# Antibody Fv Substitutions at the Surface of an HNH Endonuclease

The target is an HNH endonuclease from Hyphomicrobiales, and the sequence used here may represent a single domain of the protein.

Target sequence: MPGTFRPKGAPSRKEQNREADDRRGSASKRGYNHRWSKARDTHLRRSPICIGCEAIGRTQAATVVDHVDPHHGDSAKFWDTSMWQSCCKWHHDSVKQQLEAMYAAGRIPLSELWLNSETAQRIATGLLG

The binder is an antibody Fv with this starting sequence: VH: QVQLQESGPGLVKPSETLSLTCTVSGFSISPHELHWVRQAPGKGLEWLGVIYADGDTDYNTPFTSRLTISVDTSKNQFSLKLSSVTAADTAVYYCARGLARSLDHWGQGTLVTVSS VL: EIVLTQSPDFQSVTPKEKVTITCRASQSIRWQLHWYQQKPDQSPKLLIKHASWLESGIPSRFSGSGSGTDFTLTINSLEAEDAATYYCQQHVSLPWTFGQGTKLEIK

Here is the predicted structure of the unmutated complex.
């Protein structure tokens, strides 16, 4: 469950800086990242609890806006706010990762990538058990 | 357990303001989305609006000039005010909790009649 | 605004029948549709989330299917307490909208 032991993410700032310099489009990319940051923060302010935790009877703050539909660089999917879900890092890194692997393997439909799906709940409770 | 209960006057005169309160128990309203939905007698459901955890609101288009949804976290209550009512606003009014874009818990509803 | 059109508006049904209700969206809403049941003189009750996910405590005779614009609610072996009005609801964009409802009555 959220909050026990969780590895921290490690962003690669040097890699991002090199890429921005190479493209000469750093101002355009910074504008895009600002739009995402504001939209993400708005979503988290409006929906501040992890929907995965709520589904299994717990209240935990959300720190991630997860794309239910894996966008793979598709801008239309990325900005479809109806498919955004608030979650804690544990649900994002543990439960969503497994759901995406199952979806990619054709084992579950897209609708089960919501963190309050029956499949998501089984994964979460199995990991905590 | 999660419970929601509407309260307020059952009769409102035309041109006045309809005012309802939803009292909740079994959860804190502050981190949740809270919705109002109405149903005119013999008709279907009509979504009125939502208040989000940060206090922002979104209202259905016909109501943007007349509707106010607000929250009082110290009383675990949220409310609806609908101004300048007419007979067309006669309906059963429901409060509901939103989660993951669904309305998972509803109040029992309260009938408000707009009549002279 | 996304319009949801249900069919039929009204159906007289017999216990033990299989009953099918449809909901058609005016544009694709992917899987972002919920179904609610409203029994006479009661508030609506969430039945099915995201087109097909049965809410906890709802009998297994209820099921949902569909994606895009065409959705179906199915009641296998109808029971008398299933007499109610059924509503679909989209959550893709504001304002949230409901279908006009399908009323089932027992013959």
């Amino acid at each position: 469950m959220p909050g026990t032991f969780r590895p921290k993410g490690a962003p690669s700032r040097k890699e991002q800086n090199r890429e921005a310099d190479d493209r000469r489009g750093s101002a355009s990319k910074r504008g895009y990242n600002h739009r995402w940051s504001k939209a993400r923060d708005t979503h988290l302010r409006r929906s501040p609890i992890c929907i995965g935790c709520e589904a299994i009877g717990r209240t935990q703050a959300a720190t991630v806006v997860d794309h239910v539909d894996p966008h793979h660089g598709d801008s239309a999917k990325f900005w479809d706010t109806s498919m955004w879900q608030s979650c804690c890092k544990w649900h994002h890194d543990s439960v969503k990762q497994q759901l995406e692997a199952m979806y990619a393997a054709g084992r579950i439909p897209l609708s089960e990538l919501w963190l309050n799906s029956e499949t998501a709940q089984r994964i979460a409770t199995g990991l905590l058990g | 357990q999660v419970q929601l209960q509407e309260s307020g006057p059952g009769l409102v005169k035309p041109s006045e303001t309809l005012s309802l309160t939803c009292t909740v128990s079994g959860f804190s309203i502050s981190p949740h989305e809270l919705h109002w939905v109405r149903q005119a007698p013999g008709k279907g459901l009509e979504w009125l609006g939502v208040i989000y955890a940060d206090g922002d609101t979104d209202y259905n288009t016909p109501f943007t000039s007349r509707l106010t949804i607000s929250v009082d976290t110290s009383k675990n209550q949220f409310s609806l005010k609908l101004s300048s009512v007419t007979a067309a606003d006669t309906a059963v009014y429901y409060c509901a909790r939103g989660l993951a874009r669904s309305l998972d818990h509803w109040g029992q509803g309260t009938l408000v009649t707009v009549s002279s | 605004e996304i319009v949801l059109t249900q069919s039929p508006d009204f159906q007289s049904v017999t216990p033990k029948e299989k009953v099918t209700i449809t909901c058609r969206a005016s544009q694709s809403i992917r899987w972002q549709l919920h179904w609610y049941q409203q029994k006479p003189d009661q508030s609506p009750k969430l039945l099915i989330k995201h087109a097909s996910w049965l809410e906890s405590g709802i009998p297994s005779r209820f099921s949902g299917s569909g994606s895009g614009t065409d959705f179906t609610l199915t009641i296998n072996s109808l029971e008398a307490e299933d007499a109610a009005t059924y509503y679909c609801q989209q959550h893709v964009s504001l304002p949230w909208t409901f279908g006009q409802g399908t009323k089932l009555e027992i013959k």

Numbering runs sequentially along each chain shown. Antibody residues carry the prefix VH or VL, and residues without one belong to the target.

The site spans helices and loops of varied chemistry. VH meets the basic residues Arg45 and Arg46, the nonpolar Pro48 and Ile49, and the acidic Glu54. VL meets loop residues including Asp69, Ser82 and Met83, along with a stretch from Leu110 to Glu118 that contains Trp114.

Every structure and outcome described here is computed, and none has been confirmed by experiment. Each candidate is made from and compared with the parent sequence, meaning the best design up to that point.

## VH His32 to Tyr

Replacing VH His32 with Tyr is strongly favored by the calculation. In CDR-H1, the histidine rests against Ile49 alone. Tyrosine keeps that contact and extends to Glu54, lying against it and forming a hydrogen bond. Elsewhere, VL Trp53 gains contact with Ser111 and Trp114, while VH Glu33 loses its hydrogen bond to Ser47. A ring tipped with a hydroxyl plausibly suits a spot where a nonpolar side chain adjoins a carboxylate. This candidate becomes the parent sequence.

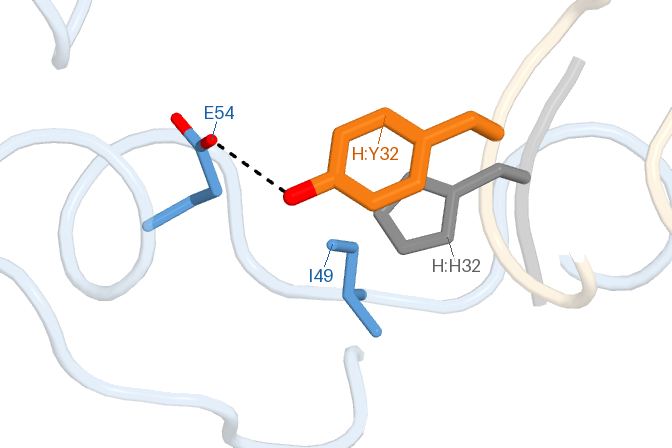
VH His32 to Tyr beside Ile49 and Glu54, with the old side chain in gray, the new one in orange and target residues in blue. Only one of the repeated predictions is pictured each time, with dashes for its possible hydrogen bonds; the description keeps to bonds found in a majority of the models.

## VL Arg30 to Tyr

With VL Arg30 changed to Tyr, the Fv is predicted to bind far worse. In the parent sequence, this CDR-L1 arginine forms salt bridges with Asp69 and Asp80. The candidate cannot be placed reliably on the target, so its contacts are unknown, but a neutral tyrosine cannot supply the same charge pairing.

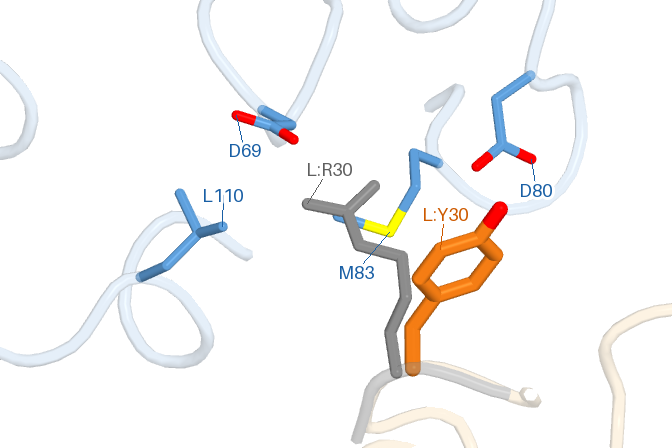
VL Arg30 to Tyr, overlaid on the parent pose near Asp69, Asp80, Met83 and Leu110.

## VH Ala100 to Ser

The substitution of VH Ala100 to Ser ranks far worse. The alanine, in CDR-H3, nestles against Ile51 and Trp114, whereas the serine candidate has no dependable modelled arrangement. Even one added hydroxyl may be costly in such a nonpolar niche, either by crowding it or by shedding water without finding a partner.

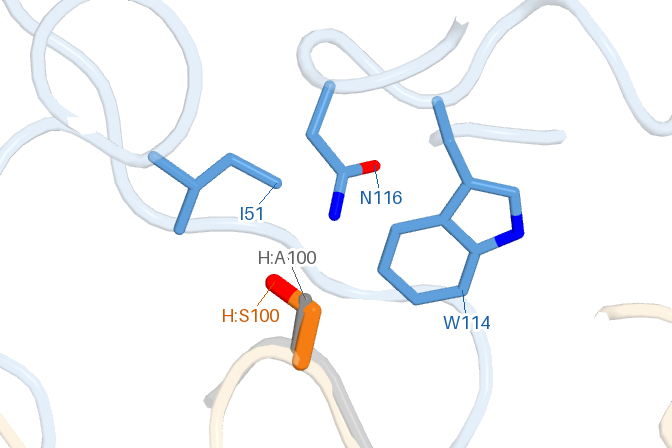
VH Ala100 to Ser, superimposed on the parent pose with Ile51, Trp114 and Asn116.

## VH Tyr32 to Leu

The calculation strongly disfavors VH Tyr32 to Leu. Where tyrosine touches Ile49 and hydrogen-bonds to Glu54, leucine makes no lasting contact with the target. The bond from VH Glu33 to Ser47 returns but does not compensate. Nonpolar character alone seems insufficient without the reach and polar tip of tyrosine.

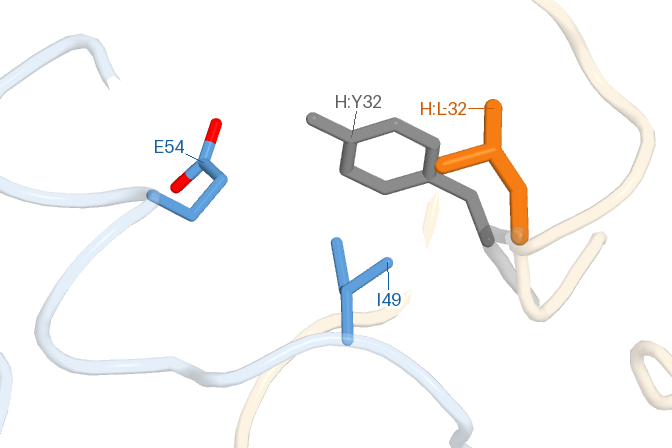
VH Tyr32 to Leu, shown with Ile49 and Glu54.

## VH Tyr52 to Val and VH Arg101 to Glu

A candidate combining VH Tyr52 to Val with VH Arg101 to Glu ranks far worse. In the parent sequence, the CDR-H2 tyrosine lies against Arg46, while the CDR-H3 arginine contacts Ser82 and Trp114 and hydrogen-bonds to the Ser82 backbone. The new complex is too uncertain to interpret. Valine offers less surface, and glutamate reverses the charge and removes a donor, but their effects cannot be separated here.

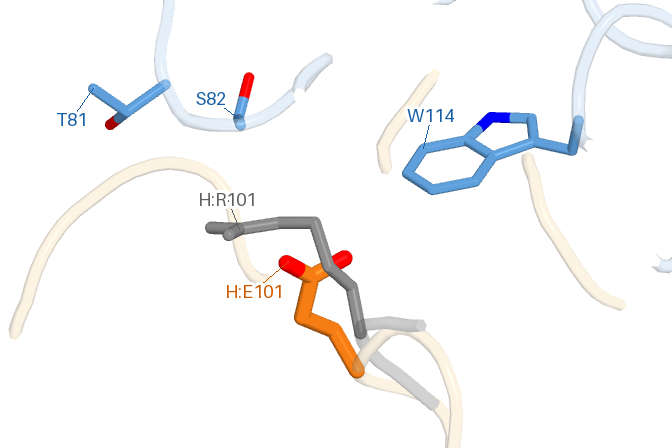
VH Arg101 to Glu, laid onto the parent pose beside Thr81, Ser82 and Trp114.

## VH Thr57 to Ile

Changing VH Thr57 to Ile gives a candidate predicted to bind worse. Neither residue at this CDR-H2 position holds a contact with the target, although VH Arg101 loses touch with Trp114. An indirect effect on loop shape is possible, but the local contacts do not explain the result.

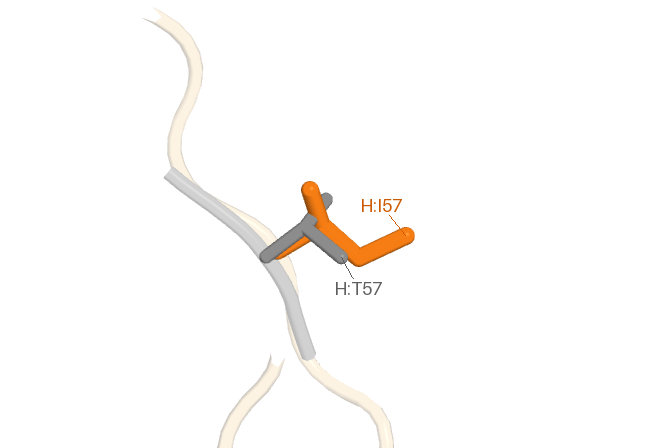
VH Thr57 to Ile, with no target residue close enough to be drawn.

## VH Tyr32 to Met and VL Arg30 to His

Together, VH Tyr32 to Met and VL Arg30 to His are strongly disfavored by the calculation. No trustworthy placement emerges. Methionine lacks the hydroxyl that tyrosine offers Glu54, and histidine, shorter than arginine and mostly neutral, is probably a poor partner for Asp69 and Asp80. Either loss could contribute.

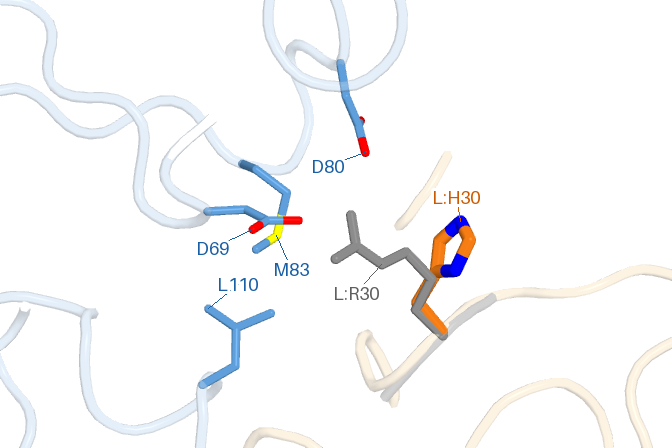
VL Arg30 to His, overlaid on the parent pose near Asp69, Asp80, Met83 and Leu110.

## VH Arg101 to Ser

The candidate carrying VH Arg101 to Ser is predicted to bind far worse. Its position on the target is unresolved, but serine is probably too short to reproduce the arginine's contact with Trp114 and its bond to the Ser82 backbone. Because this substitution comes alone, it shows that the arginine matters to the prediction in its own right.

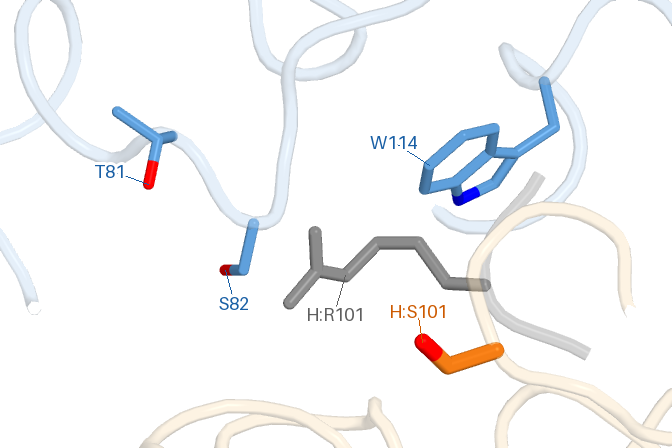
VH Arg101 to Ser, superimposed on the parent pose with Thr81, Ser82 and Trp114.

## VL Ser52 to Phe

Exchanging VL Ser52 for Phe ranks far worse. The CDR-L2 serine only grazes Ser111. Phenylalanine settles against that residue, but the neighboring VL Trp53 loses its own contact there. The rings may compete for the same surface, although this exchange hardly accounts for so large a penalty.

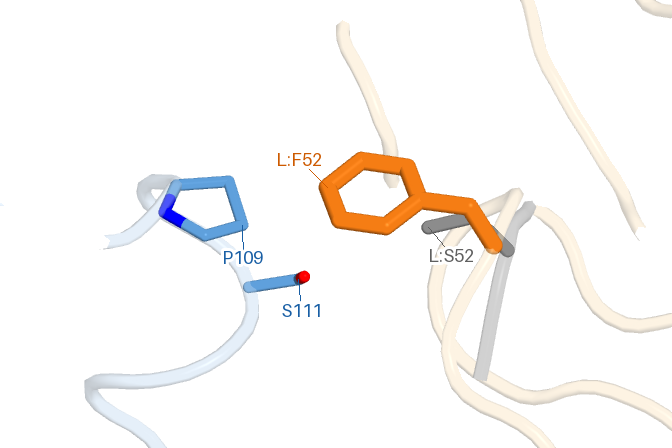
VL Ser52 to Phe, shown with Pro109 and Ser111.

## VH Asp54 to Trp

VH Asp54 to Trp is heavily disfavored by the calculation. The CDR-H2 aspartate sits against Arg45 and Arg46, where a small acidic group complements the positive charge. The tryptophan candidate yields no reliable geometry. Lost attraction and added bulk are both plausible causes.

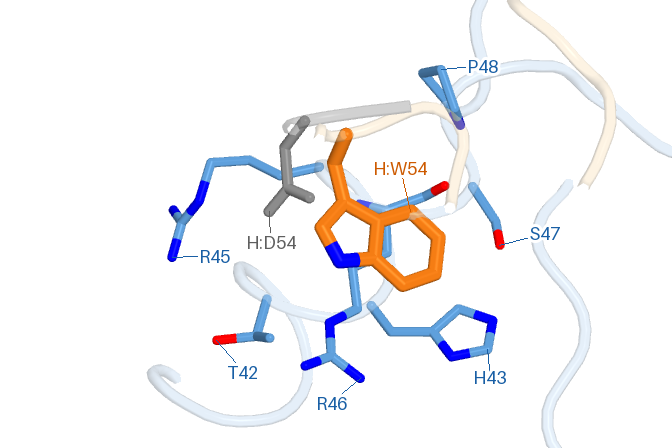
VH Asp54 to Trp, laid onto the parent pose near His43, Arg45, Arg46 and Pro48.

## VL Trp53 to His

With VL Trp53 changed to His, the candidate ranks about the same. The CDR-L2 tryptophan spreads over Ser111, Trp114, Asn116 and Ser117. Histidine instead lies against Ser111 and Glu112, hydrogen-bonding to both and to the Ser111 backbone. VH Arg101 gains a bond to the Thr81 backbone but leaves Trp114, and VL Gln32 loses a bond to Ser82. Polar gains appear to balance the losses, and the parent sequence is retained.

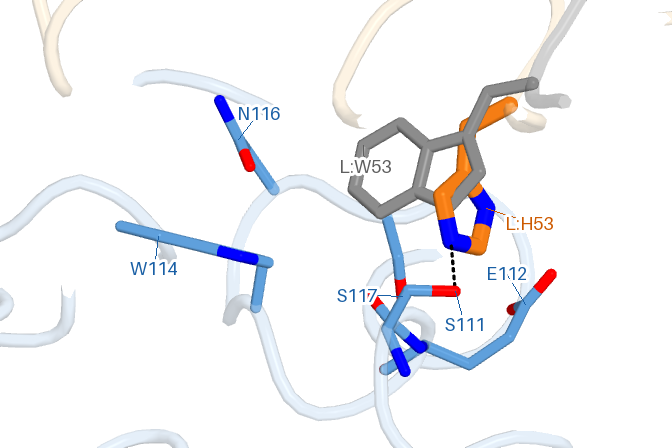
VL Trp53 to His among Ser111, Glu112, Trp114, Asn116 and Ser117.

## VH Arg101 to Leu and VL His50 to Ile

Pairing VH Arg101 to Leu with VL His50 to Ile gives an Fv predicted to bind far worse. Both original residues touch Trp114, and their replacements cannot be located with confidence. A leucine side chain cannot bond to the Ser82 backbone, which fits the earlier results at VH position 101, though the isoleucine in CDR-L2 may also contribute.

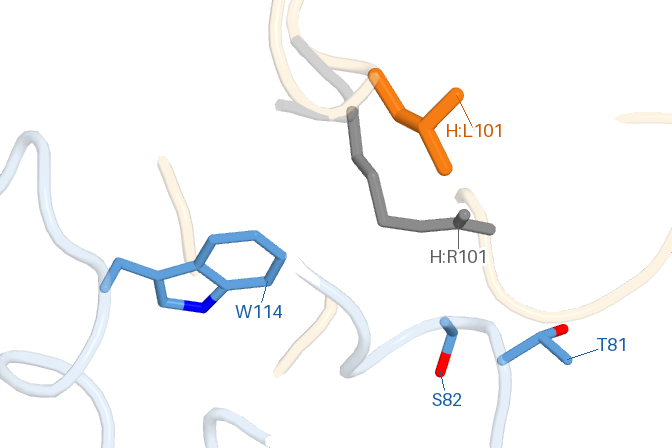
VH Arg101 to Leu, overlaid on the parent pose beside Thr81, Ser82 and Trp114.

## VH Tyr32 to Trp

The substitution of VH Tyr32 to Trp ranks far worse. Tryptophan still touches Ile49 and Glu54, and VH Glu33 regains its bond to Ser47, but the hydrogen bond to Glu54 disappears. Histidine and leucine also fail to make that bond, which suggests that tyrosine's advantage lies in its well-placed hydroxyl more than in ring size.

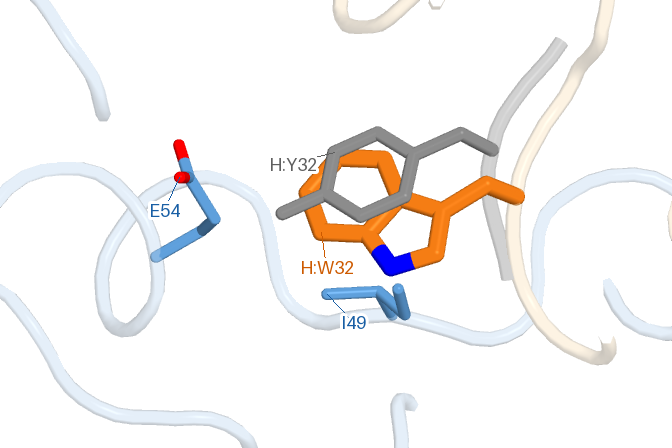
VH Tyr32 to Trp, shown with Ile49 and Glu54.

## VH Pro31 to Leu

The calculation favors VH Pro31 to Leu. Both residues lean on Ile49 from CDR-H1, so no new partner explains the gain. Leucine may fit the nonpolar surface more closely, or removing proline may let the loop relax. The substitution joins VH Tyr32 in the parent sequence.

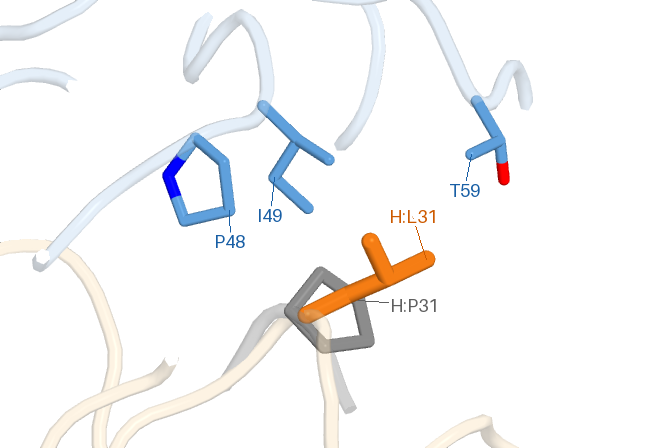
VH Pro31 to Leu near Pro48, Ile49 and Thr59.

## VL Val92 to Lys

Predicted binding is essentially unchanged by VL Val92 to Lys. The CDR-L3 valine merely brushes Ser82, whereas lysine forms a salt bridge with Asp80. VH Arg101 also picks up a bond to the Ser82 backbone that the current parent does not hold steadily. The cost of desolvating and ordering the lysine may offset these gains, and the substitution is not carried forward.

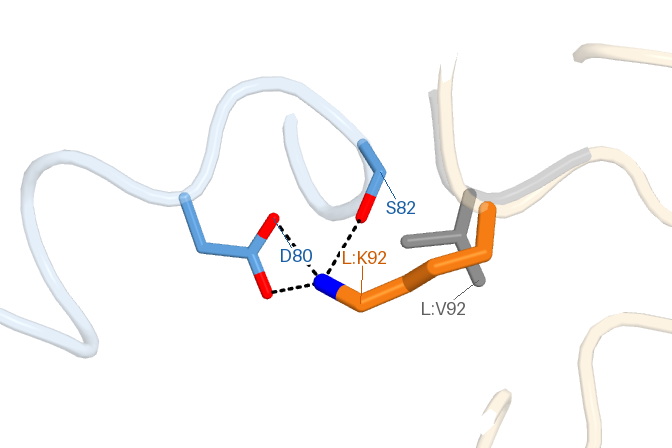
VL Val92 to Lys beside Asp80 and Ser82.

## VH Asp58 to Trp and VL His50 to Leu

The combination of VH Asp58 to Trp and VL His50 to Leu ranks far worse. In CDR-H2, a salt bridge to Arg46 gives way to a tryptophan with no persistent target contact. The leucine keeps the histidine's contact with Trp114 and adds Ser111. VH Arg101 leaves Trp114 and bonds to the backbones of Thr81 and Ser82. The lost charge pair is a plausible cause, but neither substitution is tested alone.

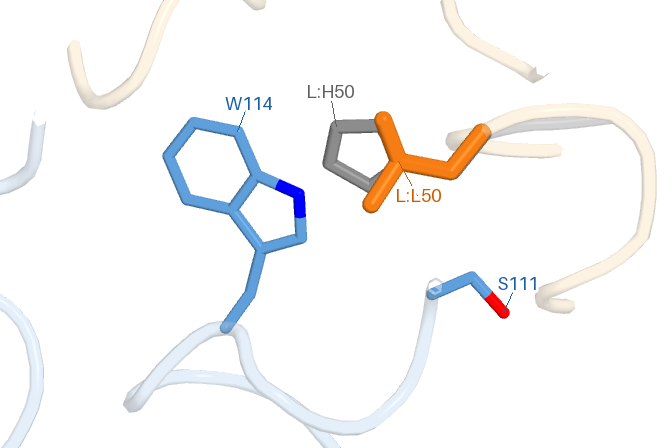
VL His50 to Leu, shown with Ser111 and Trp114.

## VL Trp31 to Ile and VL Trp53 to Ser

A candidate with both VL Trp31 to Ile and VL Trp53 to Ser is predicted to bind better. In CDR-L1, isoleucine preserves the contacts with Met83, Leu110 and Ser111. In CDR-L2, serine gives up the broad footprint of tryptophan and hydrogen-bonds to Glu112.

Nearby, the framework residue VL Lys49 now bonds to the Asn116 backbone, VL His50 reaches Ser111, and VL Ser52 bonds to Ser111, while VH Arg101 loses contact with Trp114. Smaller side chains may let VL settle closer, though the credit belongs to the pair. Both substitutions are kept.

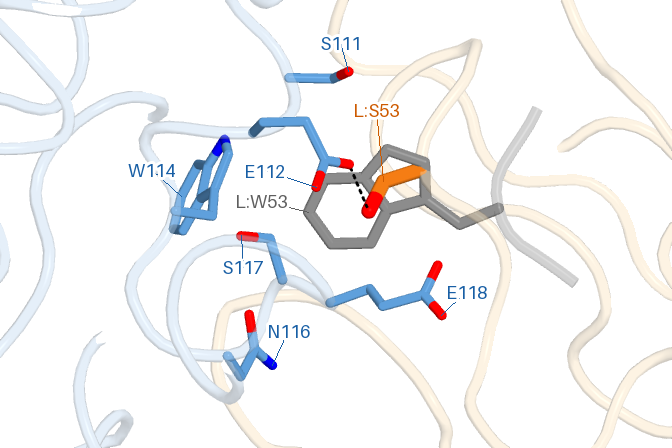
VL Trp53 to Ser among Ser111, Glu112, Trp114, Asn116, Ser117 and Glu118.

## The resulting Fv

This last candidate is the best overall and ranks far better than the start. It carries VH Pro31 to Leu, VH His32 to Tyr, VL Trp31 to Ile and VL Trp53 to Ser. Its interface is modelled with confidence, although VH Asp104 lies close to the similarly charged Glu54.

Final sequence: VH: QVQLQESGPGLVKPSETLSLTCTVSGFSISLYELHWVRQAPGKGLEWLGVIYADGDTDYNTPFTSRLTISVDTSKNQFSLKLSSVTAADTAVYYCARGLARSLDHWGQGTLVTVSS VL: EIVLTQSPDFQSVTPKEKVTITCRASQSIRIQLHWYQQKPDQSPKLLIKHASSLESGIPSRFSGSGSGTDFTLTINSLEAEDAATYYCQQHVSLPWTFGQGTKLEIK

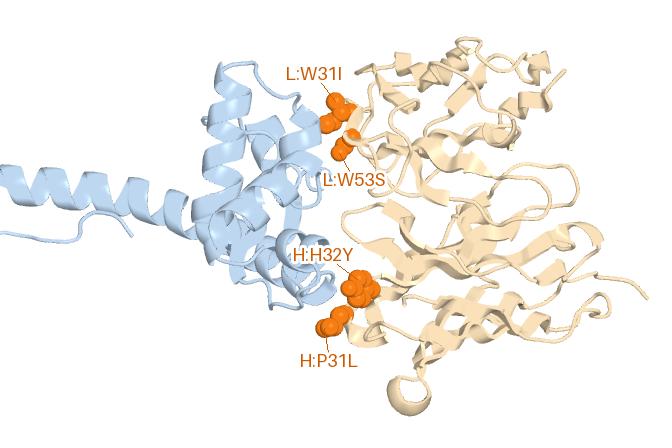
The whole final complex, with the target in pale blue, the binder in pale orange and side chains that differ from the start as orange spheres.

## What the target asks of a binder

Around Ile49, Ile51 and Glu54, the predictions favor nonpolar contact combined with a precisely placed donor: leucine at VH 31, tyrosine at VH 32 and a small, nonpolar alanine at VH 100. VH Leu99 and the salt bridge from VH Arg97 to Glu54 complete this region, though neither is varied.

They also favor keeping complementary charges, with VL Arg30 facing Asp69 and Asp80, and the CDR-H2 aspartates facing Arg45 and Arg46. Beside Ser82, every candidate that replaces the long donor side chain of VH Arg101 ranks far worse. Along the surface from Leu110 to Asn116, the preferred combination is aliphatic VL Ile31 with small, polar VL Ser53, alongside the retained VL His50 and VL Ser52.

The predictions argue against losing the tyrosine's bond to Glu54, removing the arginine at VL 30 or VH 101, adding a hydroxyl at VH 100, or placing large rings at VH 54 or VL 52. An added contact does not by itself improve predicted binding, and the favored side chains are those whose size and polarity match the patch they face.